# A nanobody against a barstar domain protein

The target is a barstar (barnase inhibitor) domain-containing protein from an unclassified Variovorax.

Target sequence: MVWDAFSDSLWSGIHELSSEEVLIVWHGYPDLKAGDPECFKRVREILNEIAQTLSNPAYGAGKKVHLLVALVEPA

Starting nanobody, numbered sequentially along the chain: QVQLQESGGGLVQAGGSLRLSCAVSGSSFSIVRMDWYRQAPGKQRELVASLHSDGPTNYADSVKGRFTITRDNAKNTVYLQMNSLKPEDTAVYYCHANLEISRALGIHAYYWGQGTQVTVSS

Predicted starting complex, target first:
């Protein structure tokens, strides 16, 4: 439901950047992981799925994006 | 297809000036910061200048007072004005963007332009 809209918005927003390589940095993951681990798991799954489908030109009208995701604790 | 496209590089004599441009295509995400980096042969890429979306700027010590980063919001373009150029400024200059994907989740995206060569002869 809400997750499908979130996933579609992220996918299309990253795809429109027209870059072959994009780095995603998730600074806020520790608070979510501790406070709402099911939501954390779902967001991580969505990011992994987006990375897979963005790398496949069949999903992106012939364009592919290499997406790297880094989970980073705040300094 | 490149969303960040640098231009304005070239060959210039020491003491001269160049203005680099980085055109930014429209994005669904908010731009938090735009940066210029440079990389000389055999060296690591280094930060030259940063411009935050709310106005603050930062400069590397080696360019402070000589380089100025600005933005033209009407053209969605970031500039690097480079004055009093030295041979040590010779490098490929890269535009770099920091986009806020989700403020609530703390997720940002980073991506680079293709780079533009600046060569300063003595």
């Amino acid at each position: 439901m809400v997750w499908d809209a979130f996933s579609d918005s992220l996918w299309s927003g990253i795809h429109e950047l027209s870059s072959e390589e994009v780095l995603i940095v998730w600074h806020g993951y520790p608070d979510l992981k501790a406070g709402d681990p099911e939501c954390f798991k779902r967001v991580r799954e969505i990011l992994n799925e987006i990375a897979q489908t963005l790398s496949n030109p069949a999903y992106g009208a012939g364009k592919k994006v290499h997406l790297l995701v880094a989970l980073v604790e705040p300094a | 297809q490149v969303q960040l496209q640098e231009s304005g590089g070239g060959l210039v004599q020491a003491g001269g000036s160049l203005r680099l441009s980085c055109a930014v295509s429209g994005s669904s995400f908010s731009i938090v910061r735009m940066d210029w980096y440079r990389q000389a042969p055999g060296k690591q890429r280094e930060l030259v200048a940063s411009l935050h979306s709310d106005g603050p700027t930062n400069y590397a010590d080696s360019v402070k007072g000589r380089f100025t980063i600005t933005r033209d919001n009407a053209k969605n373009t970031v500039y690097l004005q480079m004055n009093s150029l030295k041979p040590e400024d010779t490098a490929v200059y890269y535009c770099h963007a920091n986009l806020e994907i989700s403020r609530a989740l703390g997720i940002h995206a980073y991506y680079w332009g293709q780079g533009t060569q600046v060569t300063v002869s003595s």

All structures and outcomes here come from computer prediction, and none is a laboratory measurement.

## CDR3 and the target's strand

The first mutant combines Y110N and Y111L in the nanobody's CDR3, and predicted binding is far weaker. In the starting design, Y110 pairs its backbone with target L23 and rests against L23 and V25, while Y111 covers target L17 and S19. The mutant has no reliable bound structure, perhaps because both aromatic surfaces are gone.

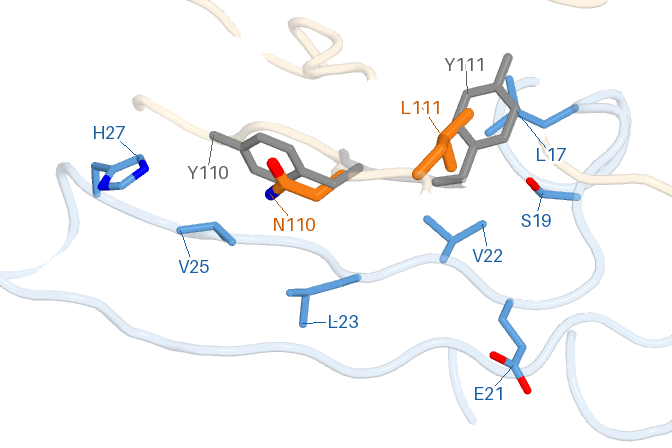
Y110N and Y111L near target L17, S19, L23 and V25, with old side chains gray, new ones orange and target residues blue. In every panel, a dashed line is a polar contact in that particular model; the description keeps to bonds found in a majority of the models.

G26S in CDR1, with L99M and Y110H in CDR3, also makes predicted binding much weaker. Binder G26 only grazes target E16, and L99 lies against target L17. Histidine keeps a ring at 110, but a more polar one that may suit the target's L23 and V25 poorly. No dependable pose emerges to separate these effects.

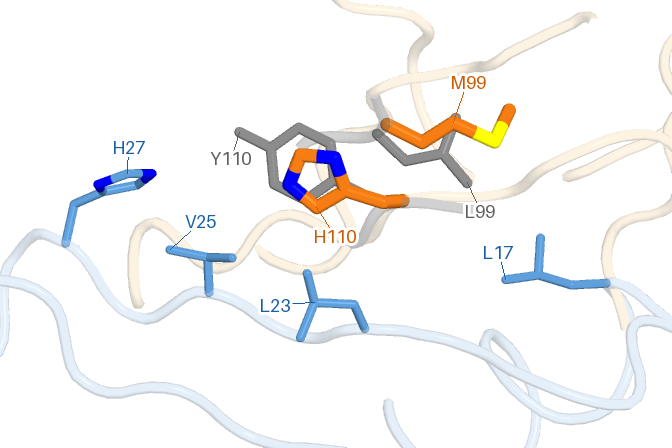
Y110H and L99M, overlaid on the earlier pose, near target L17, L23 and V25.

With F29H in CDR1 and H108M and Y110D in CDR3, predicted binding is again far weaker. Binder F29 normally sits on the target's helix at L10 and G13, and H108 bonds to the backbone of target V25 while leaning on H27. The mutant cannot be placed with confidence; a charge beside the target's nonpolar strand residues is one plausible cause.

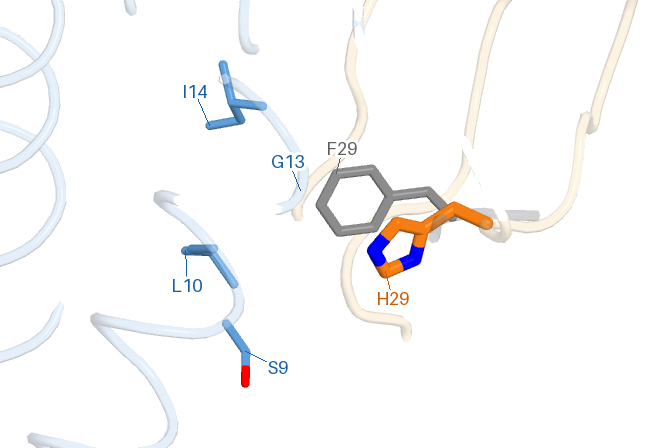
F29H, overlaid on the earlier pose, near target L10 and G13.

Predicted binding is much weaker for S28A in CDR1 paired with I107S in CDR3. The first removes a hydroxyl from a residue that hydrogen-bonds to target E16. The second replaces a hydrocarbon contact on target W26 with a small polar group. Either could matter, and the complex is too uncertain to say which.

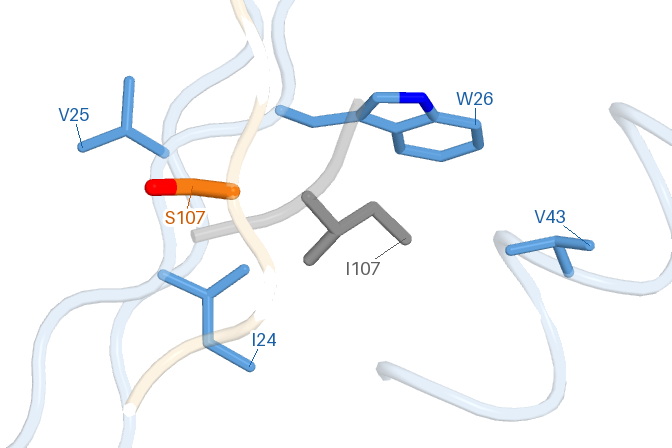
I107S near target I24, W26 and V43.

Three CDR3 mutations, I101E, A109H and Y110F, give far weaker predicted binding. Binder I101 lies against target L10, an unpromising neighbor for a carboxylate, and A109 skims target V22, L23 and I24, where histidine may not fit. Y110F removes only a hydroxyl. No trustworthy pose remains to test these readings.

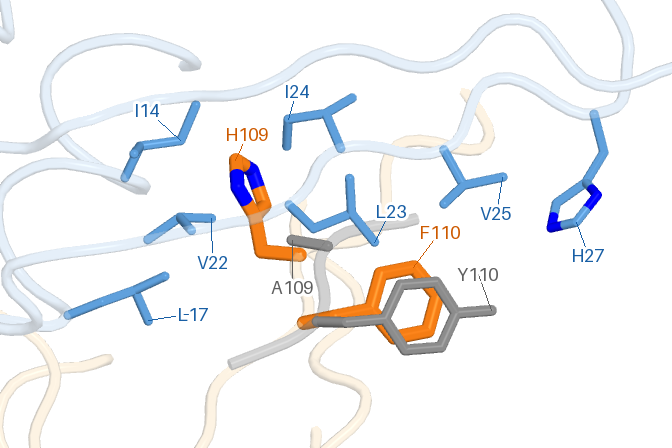
Y110F and A109H, overlaid on the earlier pose, near target V22, L23, I24 and V25.

## The tip of CDR3 and the target's helices

I101R with G106E leaves predicted binding much weaker, with no settled pose. Arginine puts the opposite charge where I101 meets target L10. Binder G106 makes a backbone hydrogen bond to target H27, and glutamate could restrict a conformation that glycine adopts easily.

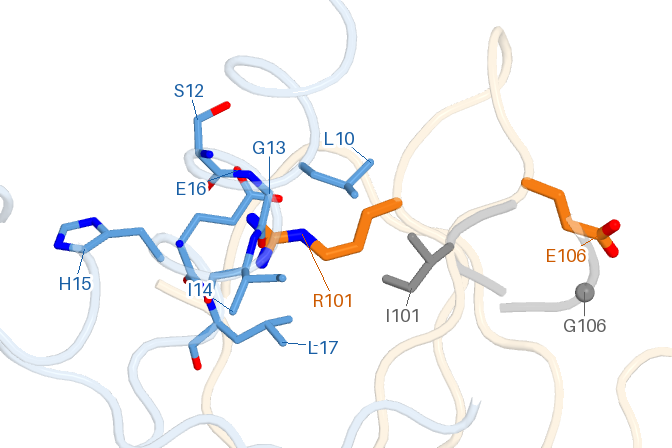
G106E and I101R, overlaid on the earlier pose, with target L10, G13 and I14.

The next mutant carries L105Y, Y110F and Y111P, and its predicted binding is far weaker. Binder L105 nestles against F6 and V43 of the target's helices, and its backbone bonds to target W26. Tyrosine may be too bulky there, while proline removes the ring covering target L17 and constrains the backbone. The binding geometry is unresolved.

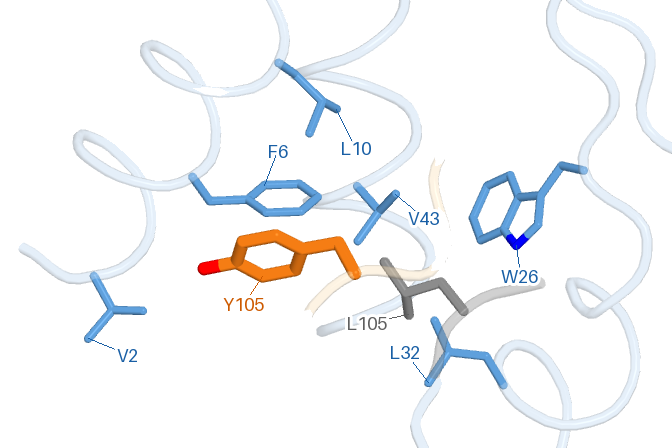
L105Y, overlaid on the earlier pose, near target F6, W26 and V43.

Combining S27K in CDR1 with L105T and Y110I makes predicted binding much weaker. Binder S27 hardly reaches target E16, so the CDR3 changes are likelier causes, though no firm pose confirms this. Threonine offers less nonpolar surface to target F6 and V43, and isoleucine lacks the flat face that covered target V25.

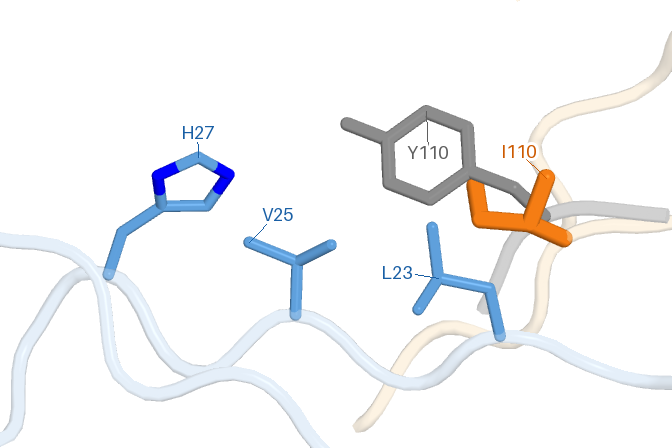
Y110I, overlaid on the earlier pose, near target L23, V25 and H27.

For G26Y, S27R and L105V together, predicted binding is far weaker and the docking is uncertain. Valine is nonpolar but shorter than leucine, so it may fall short of target F6 and V43. The two large CDR1 side chains near target E16 could also be responsible.

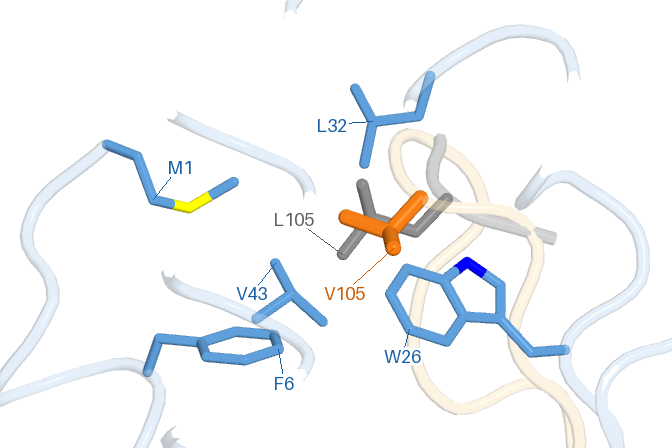
L105V near target F6, W26 and V43.

## CDR1 and the target's E16

G26L and S28D leave predicted binding about the same, and the starting sequence remains the working design. Binder S28 loses its hydrogen bonds to target E16, and neither new residue holds a lasting contact. Those bonds appear dispensable, which shifts suspicion toward I107S in the earlier mutant with S28A.

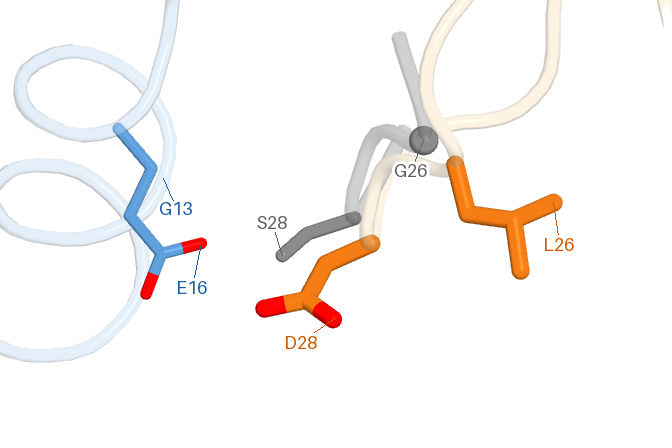
S28D and G26L near target G13 and E16.

## Between helix, strand and loop

Predicted binding is essentially unchanged by I101F, A109V and Y110F, and they are not kept. Binder F101 extends its contact from target L10 to F6 and S9, V109 touches the target only lightly, and F110 preserves the tyrosine's contacts. Binder S28 gains a bond to the backbone of target S9, while H108 stops leaning on target H27. The hydroxyl at 110 seems unnecessary, so earlier losses involving Y110F probably arise from the accompanying mutations.

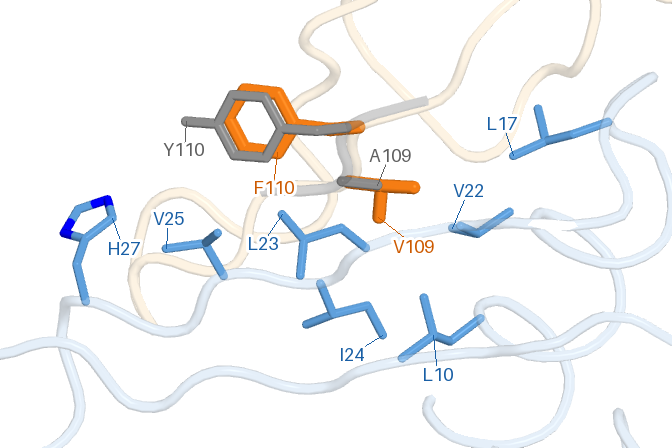
Y110F and A109V near target V22, L23, I24 and V25.

S27V, I101N and Y110F make predicted binding far weaker, with no credible pose. Since phenylalanine can serve at 110 and binder S27 contributes little contact, the polar asparagine facing target L10 is the leading suspect.

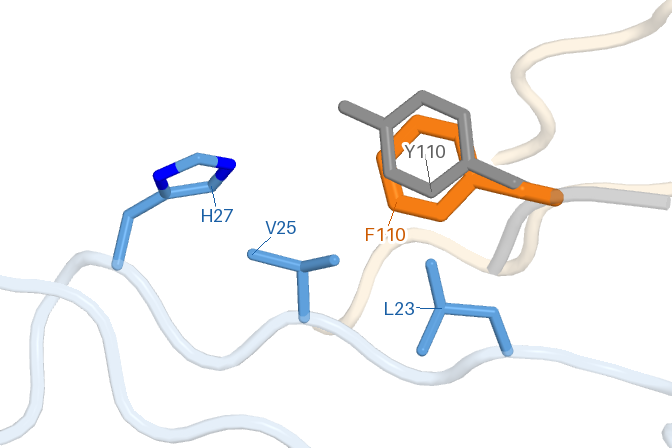
Y110F, overlaid on the earlier pose, near target L23, V25 and H27.

With I101L and Y111W, predicted binding is stronger, and this mutant becomes the working design. Binder L101 keeps target L10 and also reaches I14, while W111 covers target L17 and S19 as tyrosine did. In the framework, binder Q1 and V2 gain a contact and a backbone hydrogen bond, respectively, with target S18. Both mutations reshape a largely nonpolar contact without adding charge, but their shares of the gain are unknown.

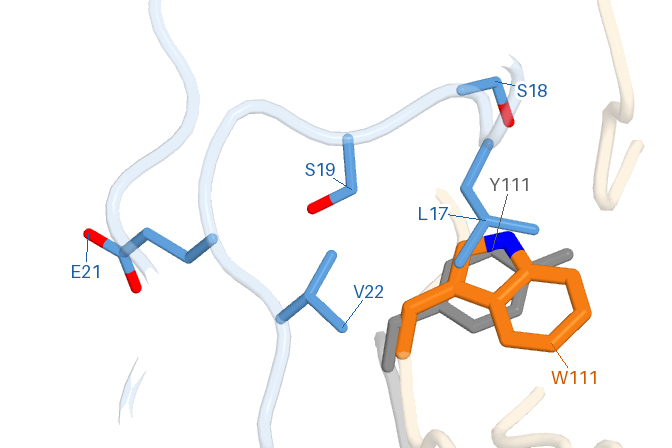
Y111W near target L17, S18 and S19.

Adding R33A in CDR1 and N98G and L105M in CDR3 makes predicted binding stronger again, and all three join the working design. Binder M105 retains the leucine's contacts and adds target W3, plausibly because its flexible chain reaches farther. Binder L101 now meets target G13, and H108 gains a hydrogen bond to target H27. Positions 33 and 98 make no lasting target contact before or after, but could influence loop shape, so methionine cannot take sole credit.

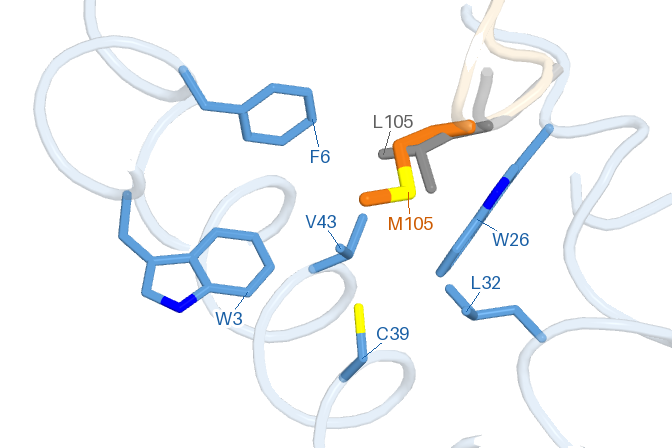
L105M near target W3, F6, W26 and V43.

F29W and W111E give much weaker predicted binding than this working design. Binder F29 rested on target G13, whereas W29 only brushes S9 and G13, and binder L101 loses its G13 contact too. E111 still touches target L17 and bonds to the backbone of S18 and S19. These new hydrogen bonds apparently do not offset the lost packing.

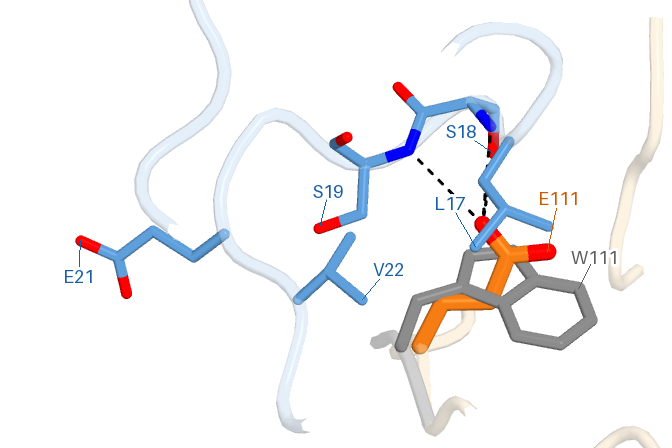
W111E near target L17, S18 and S19.

## CDR3 around the target's W26 and H27

Predicted binding is far weaker after G106V and I107V. Binder V106 presses on target H27 and G28 but keeps only the H27 backbone bond, where glycine bonded to both. V107 still touches target W26, while binder M105 loses target W3. A side chain at 106 may displace the loop tip, although the shorter residue at 107 could contribute.

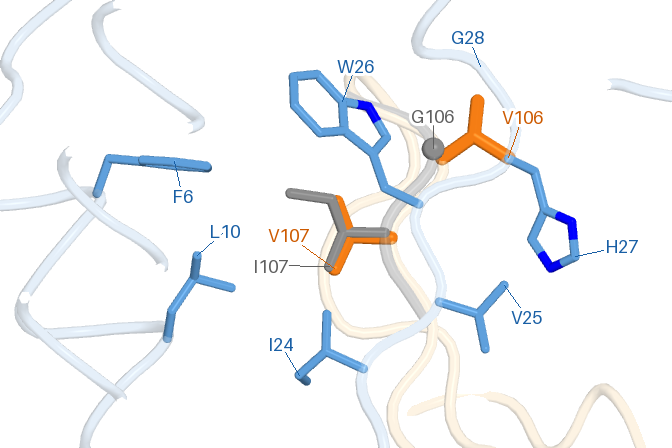
G106V and I107V near target W26, H27 and G28.

S102E with G106Y, both in CDR3, likewise gives much weaker predicted binding and no reliable pose. Binder S102 lies at the fringe of target F6 and L10, a poor setting for charge. Tyrosine adds bulk where G106 approaches the target backbone, and the loss agrees with those for glutamate and valine there.

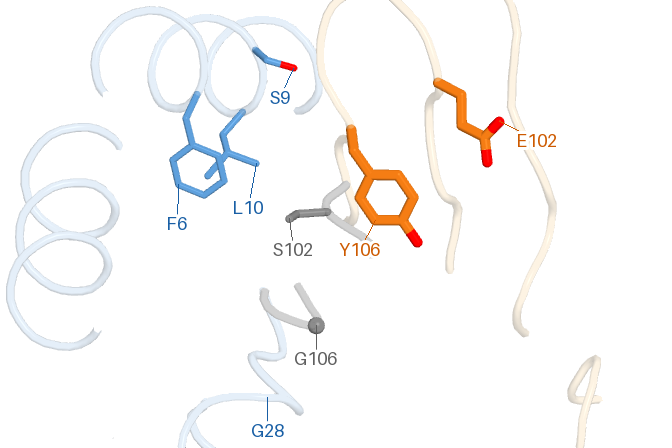
G106Y and S102E, overlaid on the earlier pose, with target F6, L10 and G28.

When L99K, H108V and W111K are combined, predicted binding is far weaker. Binder L99 now only grazes target L17, but W111 covers it, so two lysines replace nonpolar residues near that leucine. Valine also cannot reproduce the side-chain hydrogen bonding available to H108 beside target H27. The complex is too poorly defined to apportion the loss.

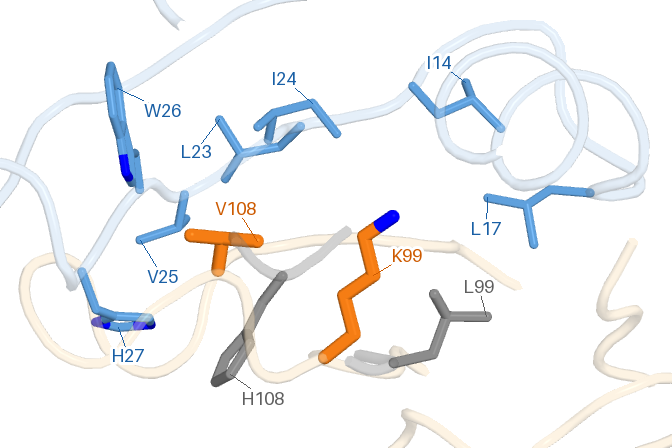
H108V and L99K, overlaid on the earlier pose, near target L17, V25 and H27.

L99R and L101F make predicted binding much weaker, leaving the pose in doubt. Binder L101 had fitted against target L10, G13 and I14. Phenylalanine was tolerated there earlier, so the arginine near target L17 may be responsible, or the altered loop may no longer accommodate the ring.

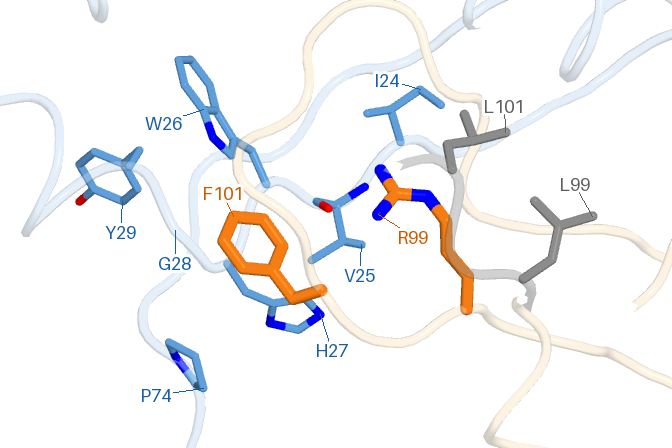
L101F and L99R, overlaid on the earlier pose, with target I24, V25, W26 and H27.

## What the target asks of a binder

The best design carries R33A, N98G, I101L, L105M and Y111W. Its predicted binding is far stronger than that of the starting nanobody, and its modelled interface is moderately confident.

Final sequence: QVQLQESGGGLVQAGGSLRLSCAVSGSSFSIVAMDWYRQAPGKQRELVASLHSDGPTNYADSVKGRFTITRDNAKNTVYLQMNSLKPEDTAVYYCHAGLELSRAMGIHAYWWGQGTQVTVSS

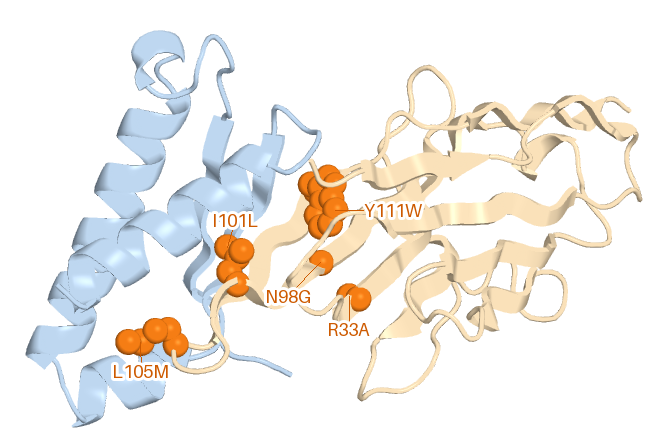
The final complex, with the target pale blue, the binder pale orange and side chains that differ from the start as orange spheres.

The predictions favor a CDR3 that pairs its backbone with the target, through binder 105, 106, 108 and 110, and covers the surrounding nonpolar surface. They favor leucine at 101 against target L10, G13 and I14, methionine at 105 against W3, F6 and V43, and isoleucine at 107 against W26. Glycine suits 106 and histidine suits 108, beside target H27. Aromatic rings are preferred at 110, tyrosine or phenylalanine over target V25, and at 111, tryptophan over L17 and S19. Outside CDR3, binder F29 rests on target G13, and V2 bonds to the backbone of target E16 and S18.

The modelled results argue against charged or small polar residues at 99, 101, 107, 110 and 111, short or bulky residues at 105, and any side chain at 106. Because every mutant combines several mutations, these preferences are inferences from the overall pattern.